The starting design is a 124-residue nanobody that sits against the helices of nucleoid-associated protein KKC06_04310, from Bacteria candidate phyla, while its framework meets the target's C-terminal loop.

Target sequence: MFNKIKQIKDMRNQASQIKQTLAEESVHAESAGGRVNIVMDGNMETLSIEINPELLTSEKKEELENAIKEAVNSAIKKAQRAMAMKIQGMGGLNMPGL

Starting nanobody: QVQLVESGGGMVQPGGSLRLSCAASGFTFRILFNSWVRRAPGKGPEWVSTILLFGNITSYADSVKGRFTISRDNAKNTLYLQMNSLKPEDTALYYCTALGGVRGFEPILFLIYWGQGTQVTVSS

In silico complex, binder last:
């Protein structure tokens, strides 16, 4: 019984440490020639979205939607890489090919 | 209960091939990435390869590039490592790892999971 409670407590402590460590990482992605900018942290939490007002018209709707899709996907890929590098570093592992 | 089970290890001669498998079960939120890590006798862990599941981005340690291929069958929730042109230096206990979400949290928390390992021995 106490071993199972300790295991759960240890899992929560590790998860908290991982979350804290990943929050220290941020990644930036852009699209539409820099007119859409997204910042995420290593937990894949979106920290900011900035859109050039020239894209905020009905005529630019499709361009903006495509730009957001591109920037979000790029930010997720960058955050994944940051997560992998940081998590393996916490385990004492070095991933030099990332 | 989360479980990673490696298989496919064994003894081979130099130049031979092996394919390692790692079956994952018990995850209730998606795995974000998988890695292969190996430990030779008397040495610390050595990273071998990683697959990042969004976009299927793979990477390899310099010592195994061109000889090893990481892949994943998402439908079977199974990770693979194809090892070709094996060398005595590849002798090690090979572990699969996963970064996966933990059930019941908001926001989702992540943990690193390890299998028990499968032995690869390359010798004449």
């Amino acid at each position: 019984m106490f071993n199972k409670i300790k295991q759960i407590k240890d899992m929560r402590n590790q998860a908290s440490q991982i979350k804290q460590t990943l929050a220290e990482e941020s990644v930036h992605a852009e699209s539409a020639g820099g007119r859409v900018n997204i910042v995420m942290d290593g937990n894949m939490e979106t920290l900011s979205i900035e859109i050039n007002p020239e894209l905020l018209t009905s005529e630019k709707k499709e361009e903006l939607e495509n730009a957001i899709k591109e920037a979000v996907n790029s930010a997720i890929k960058k955050a994944q890489r940051a997560m992998a590098m940081k998590i393996q570093g916490m385990g004492g592992l070095n991933m030099p090919g990332l | 209960q989360v479980q990673l089970v490696e298989s496919g290890g064994g003894m081979v001669q130099p130049g031979g091939s092996l394919r390692l498998s790692c079956a994952a079960s018990g995850f209730t939120f998606r795995i974000l990435f998988n890695s292969w890590v190996r430990r030779a006798p008397g040495k610390g862990p050595e990273w071998v390869s990683t697959i990042l599941l969004f976009g299927n981005i793979t990477s390899y340690a310099d010592s195994v590039k061109g000889r090893f291929t990481i892949s994943r069958d998402n439908a079977k929730n199974t990770l693979y490592l194809q090892m070709n042109s094996l060398k005595p230096e590849d002798t090690a206990l090979y572990y699969c790892t996963a970064l996966g979400g933990v059930r019941g949290f908001e926001p989702i928390l992540f943990l690193i999971y390890w299998g028990q390992g499968t032995q690869v021995t390359v010798s004449s």

Numbering is sequential along each chain, and residues belong to the nanobody unless marked as the target's. In CDR1, L32 and F33 cover target M83, with F33 also reaching target A84 and I87. CDR2 lies along the same helix, around target K77, Q80 and R81. CDR3 spans from target M83 and I87 to the helical stretch bearing target M11, A15 and K19. All structures and binding effects here are computed, so treat them as plausible estimates rather than measurements.

What do F54N in CDR2 and L109D in CDR3 do in round 1?

Prediction: The variant is a far poorer predicted binder, and the starting design remains the current lead. F54 lay against target N73, I76, K77 and Q80, and L109 against target A15 and K19. With small polar replacements, the nanobody cannot be placed reliably. Lost hydrophobic packing is a possible cause, but neither substitution is isolated.

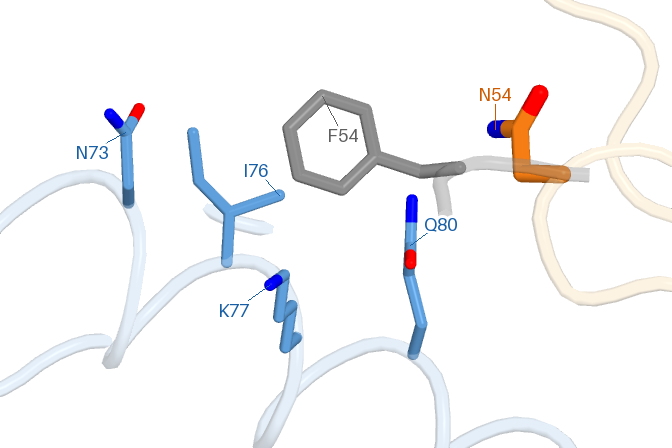
The F54N site beside target N73, I76, K77 and Q80, with the old side chain gray, the new one orange and target residues blue. In every panel, a dashed line is a polar contact in that particular model; only those that persist from model to model count as bonds in the text.

Round 2 gives a CDR2 glycine an acidic side chain: how does G55D fare?

Prediction: It is expected to enhance affinity and is carried forward. Neither residue holds a steady target contact, so direct interactions do not explain the gain, though nearby target R81 may favor a negative charge. The pose shifts: framework P45 and Y95 meet target M95, W47 moves from that methionine to target Q88, and hydrogen bonds from S35 and the L53 backbone disappear.

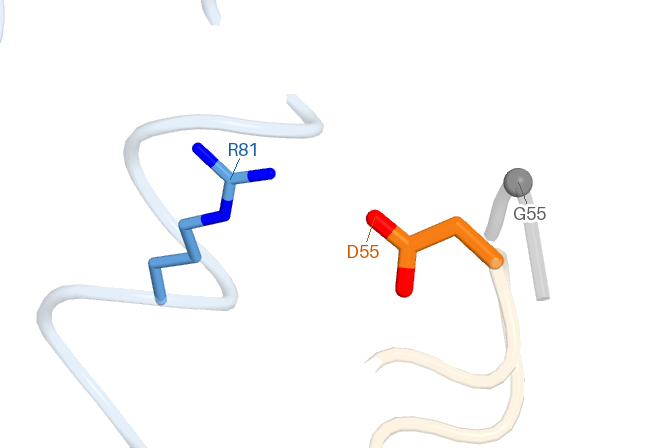
G55D with target R81.

What follows from F33I in CDR1 and L109E in round 3?

Prediction: Predicted affinity is much lower, so the current lead stands. F33 covered target M83, A84 and I87, and L109 touched target A15; the variant has no dependable pose. Removing a ring from one nonpolar patch or bringing a charge to another could be responsible.

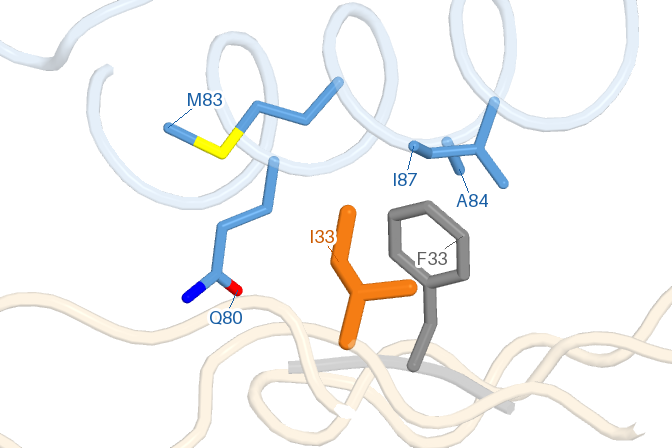
F33I with target Q80, M83, A84 and I87.

Does a larger CDR3 ring, F110W, matter in round 4?

Prediction: Predicted affinity is essentially unchanged, and F110 stays. Tryptophan keeps the contact with target M83 and adds target M44, suggesting room for bulk but little reward for it.

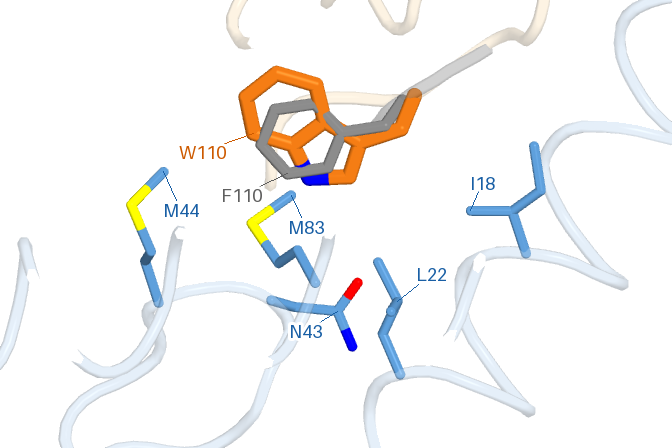
F110W among target I18, L22, N43, M44 and M83.

How does CDR2 take L52H and F54Y in round 5?

Prediction: The pair is expected to reduce affinity sharply and is dropped. L52 rested on target R81, and F54 on target K77 and Q80, but no convincing complex now emerges. The carbon stems of those long target side chains may suit nonpolar partners better than one or both of these more polar rings.

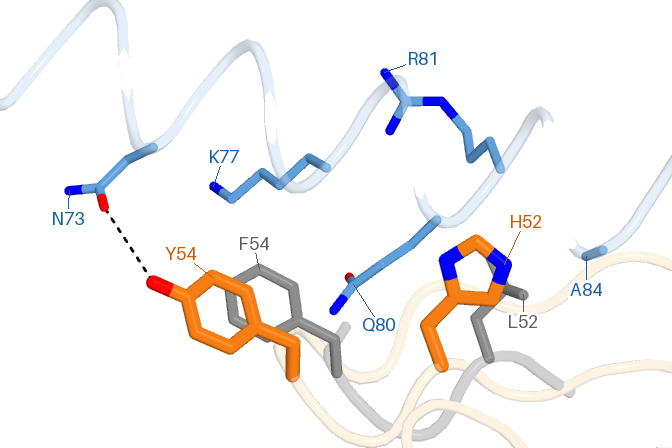
L52H and F54Y with target N73, K77, Q80, R81 and A84.

What about two hydrophobic swaps in round 6, I57F in CDR2 and I112L in CDR3?

Prediction: This is a better predicted binder and becomes the current lead. I57 only grazed target R81, whereas F57 packs against it, as flat rings often do with arginine. L112 keeps the backbone hydrogen bond to target Q14 and the contact with target I87, while giving up target I18 and L93. Either substitution could supply the gain.

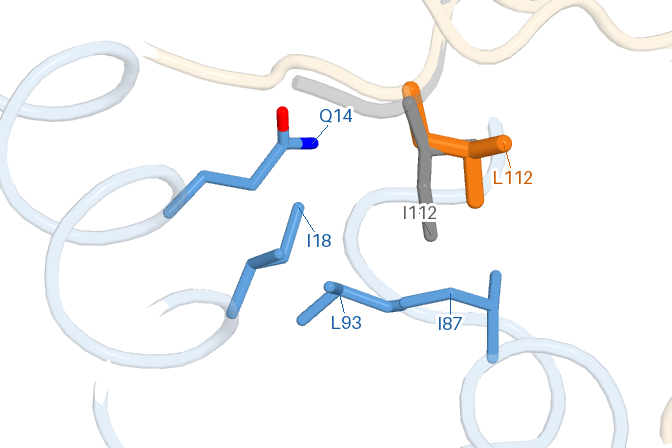
I112L with target Q14, I18, I87 and L93.

Round 7 adds a hydroxyl with F33Y and removes a side chain with L109G. What happens?

Prediction: Expected affinity stays about level, and neither is kept. Y33 retains target A84 and I87 but loses target M83, and G109 lets go of target A15. Unless the effects cancel, L109 is dispensable, so rounds 1 and 3 more likely suffered from the added acid or the accompanying substitution.

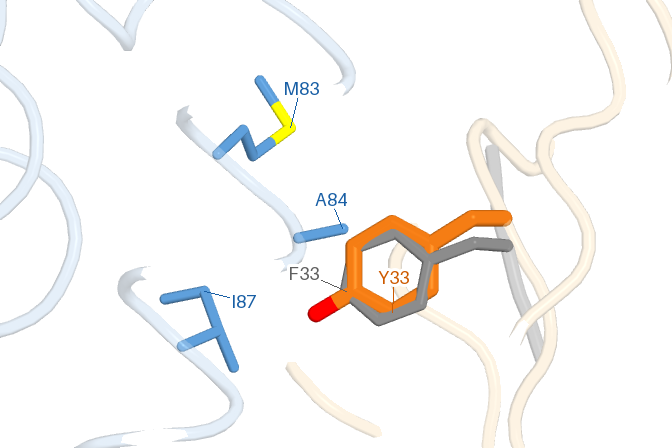
F33Y with target M83, A84 and I87.

What does trimming a ring to a methyl group, F54A, do in round 8?

Prediction: The variant is a comparable predicted binder, and the current lead is retained. Packing against target K77 and Q80 dwindles to a faint touch on the glutamine. The ring apparently contributes little, so its loss alone is unlikely to explain round 1.

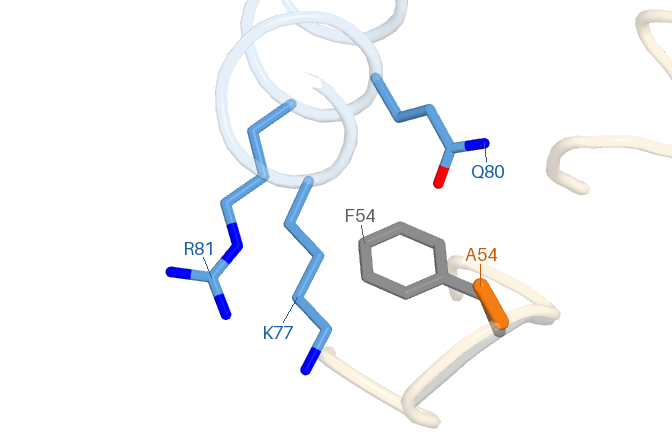
F54A with target K77, Q80 and R81.

How do two small hydroxyl side chains, F54T and L112S, fare in round 9?

Prediction: Modelled affinity is far lower, and both are discarded. The variant finds no trustworthy pose, where previously F54 met target K77 and Q80 and L112 met target Q14 and I87. Since position 54 tolerates alanine, suspicion falls on serine, which could still make the backbone hydrogen bond but offers target I87 little hydrophobic surface.

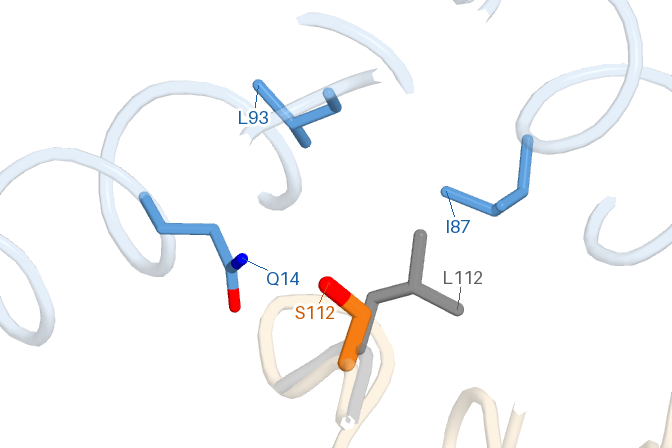
L112S, laid onto the earlier design's pose, with target Q14, I87 and L93.

Round 10 changes all three CDRs, with L32K, F54Q and L99F. What is the net effect?

Prediction: Predicted affinity is higher, and all three enter the current lead. K32 leaves target M83 and only brushes target M44 and Q80. Q54 loses target K77 but hydrogen bonds to target Q80. F99 keeps target M83 and I87 and reaches target I18, plausibly filling nonpolar space between the helices. Framework R39 also gains a hydrogen bond to the backbone of target G97. The credit cannot be divided among them.

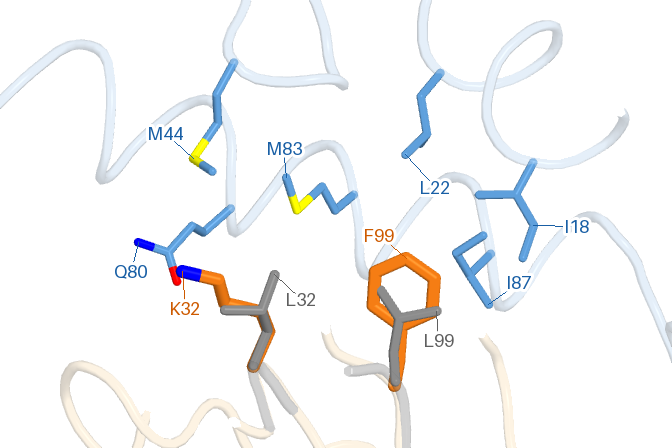
L99F and L32K with target I18, L22, M44, Q80, M83 and I87.

What comes of Q54L together with a charge reversal, D55R, in round 11?

Prediction: The result is a much poorer predicted binder and is set aside. In the current lead, Q54 hydrogen bonds to target Q80, and D55 by now forms a salt bridge with target R81. The variant cannot be positioned with confidence, perhaps because arginine facing arginine turns attraction into repulsion, although the lost hydrogen bond may contribute.

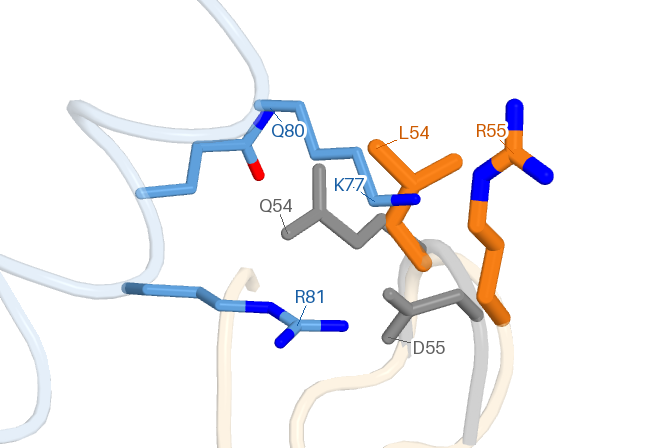
Q54L and D55R, overlaid on the earlier design's pose, with target K77, Q80 and R81.

In round 12, how does a more polar CDR2, with L52E and F57Q, compare?

Prediction: These substitutions are expected to reduce affinity and are not adopted. E52 forms a salt bridge with target R81 and trades target Q80 for target A84, while Q57 scarcely reaches the arginine that F57 covered. Y95 gains a hydrogen bond to the backbone of target P96. The new polar interactions seemingly fail to repay the lost packing.

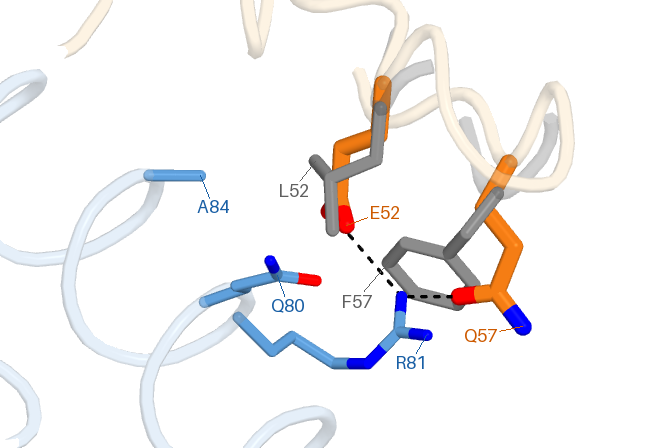
L52E and F57Q with target Q80, R81 and A84.

What if round 13 shrinks two side chains, with L52S in CDR2 and Y113A in CDR3?

Prediction: Predicted affinity is drastically lower, leaving the current lead in place. No reliable pose remains. L52 lay against target Q80 and R81, whereas Y113 only skimmed target M11, so losing leucine is the likelier cause, though tyrosine might support its own loop.

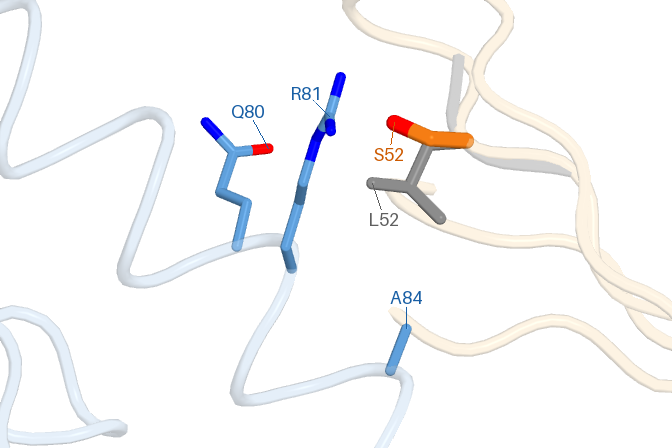
L52S, placed on the earlier design's pose, with target Q80, R81 and A84.

Round 14 exchanges a charge for a ring. What does D55Y do?

Prediction: It makes a poorer predicted binder, so D55 stays. Tyrosine gains packing against target K77 and Q80 but forfeits the salt bridge to target R81. This single substitution suggests that charge pairing is worth more here than added surface.

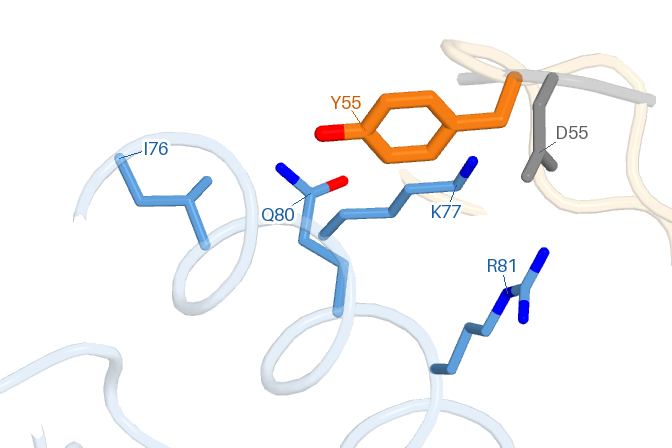
D55Y with target I76, K77, Q80 and R81.

Where do two beta-branched residues, K32T and Q54I, take the design in round 15?

Prediction: Together they are expected to enhance affinity, and both join the current lead. T32 settles against target Q80, which lysine hardly touched. I54 gives up the hydrogen bond to that glutamine but packs against both it and target K77. Closer packing may outweigh the bond, though neither substitution is tested alone.

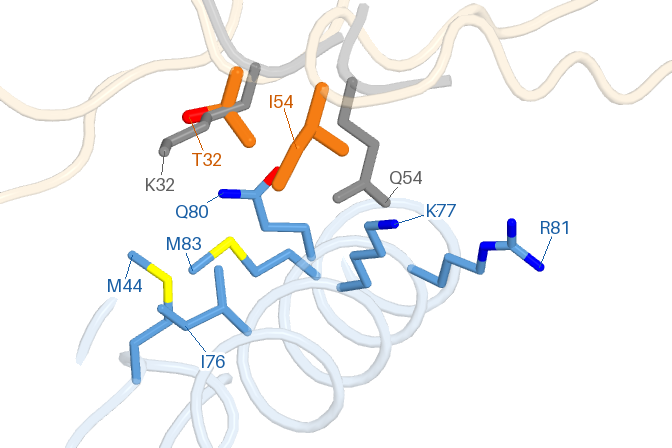
Q54I and K32T with target M44, I76, K77, Q80, R81 and M83.

How does CDR3 respond to P107E and F110Y in round 16?

Prediction: Computed affinity hardly moves, and the pair is not kept. P107 lightly touched target K19 and E45, while E107 forms a salt bridge with that lysine. Y110 holds target M83 but loses target N43 and M44, and framework W114 loses its packing against target L93. The gains and losses may offset each other.

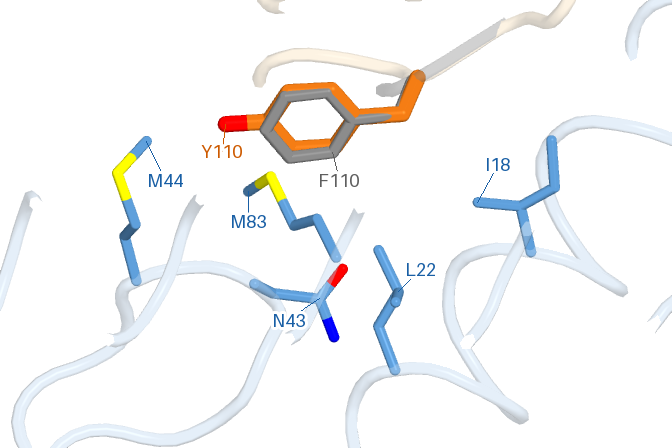
F110Y with target I18, L22, N43, M44 and M83.

The best design overall comes from round 15. It carries L32T, F54I, G55D, I57F, L99F and I112L relative to the start and is a far better predicted binder, with a confidently modelled interface.

Final nanobody: QVQLVESGGGMVQPGGSLRLSCAASGFTFRITFNSWVRRAPGKGPEWVSTILLIDNFTSYADSVKGRFTISRDNAKNTLYLQMNSLKPEDTALYYCTAFGGVRGFEPILFLLYWGQGTQVTVSS

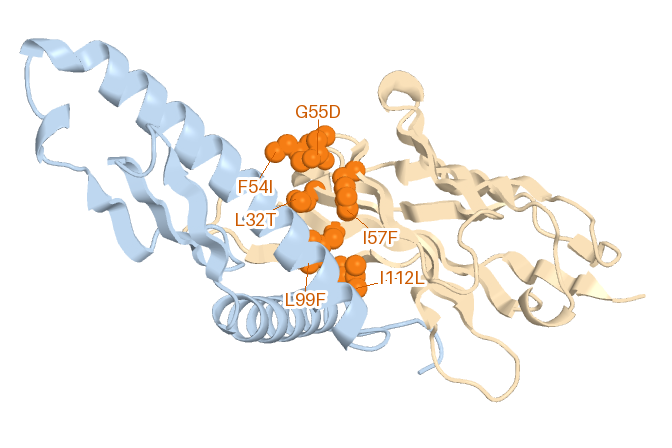
The whole final complex, with the target pale blue, the nanobody pale orange and side chains that differ from the start as orange spheres.

What, then, does this target want? The predictions favor hydrophobic cover for target M83 and I87 and their neighbors, supplied by rings at 33, 99 and 110 and leucine at 112, whose backbone also hydrogen bonds to target Q14. Around target R81, they favor an acid at 55 flanked by nonpolar packing from L52 and F57. T32 and I54 suit target Q80, although position 54 accepts varied side chains. L111 lies against target M11, Q14 and A15, while framework P45, Y95 and W114 hold the target's C-terminal loop.

The predictions argue against replacing D55. Less certainly, because these substitutions came in pairs, they also disfavor polar residues at 52 or 112, an acid at 109 and loss of the ring at 33. An extra salt bridge brings no predicted benefit in the variants that also give up packing.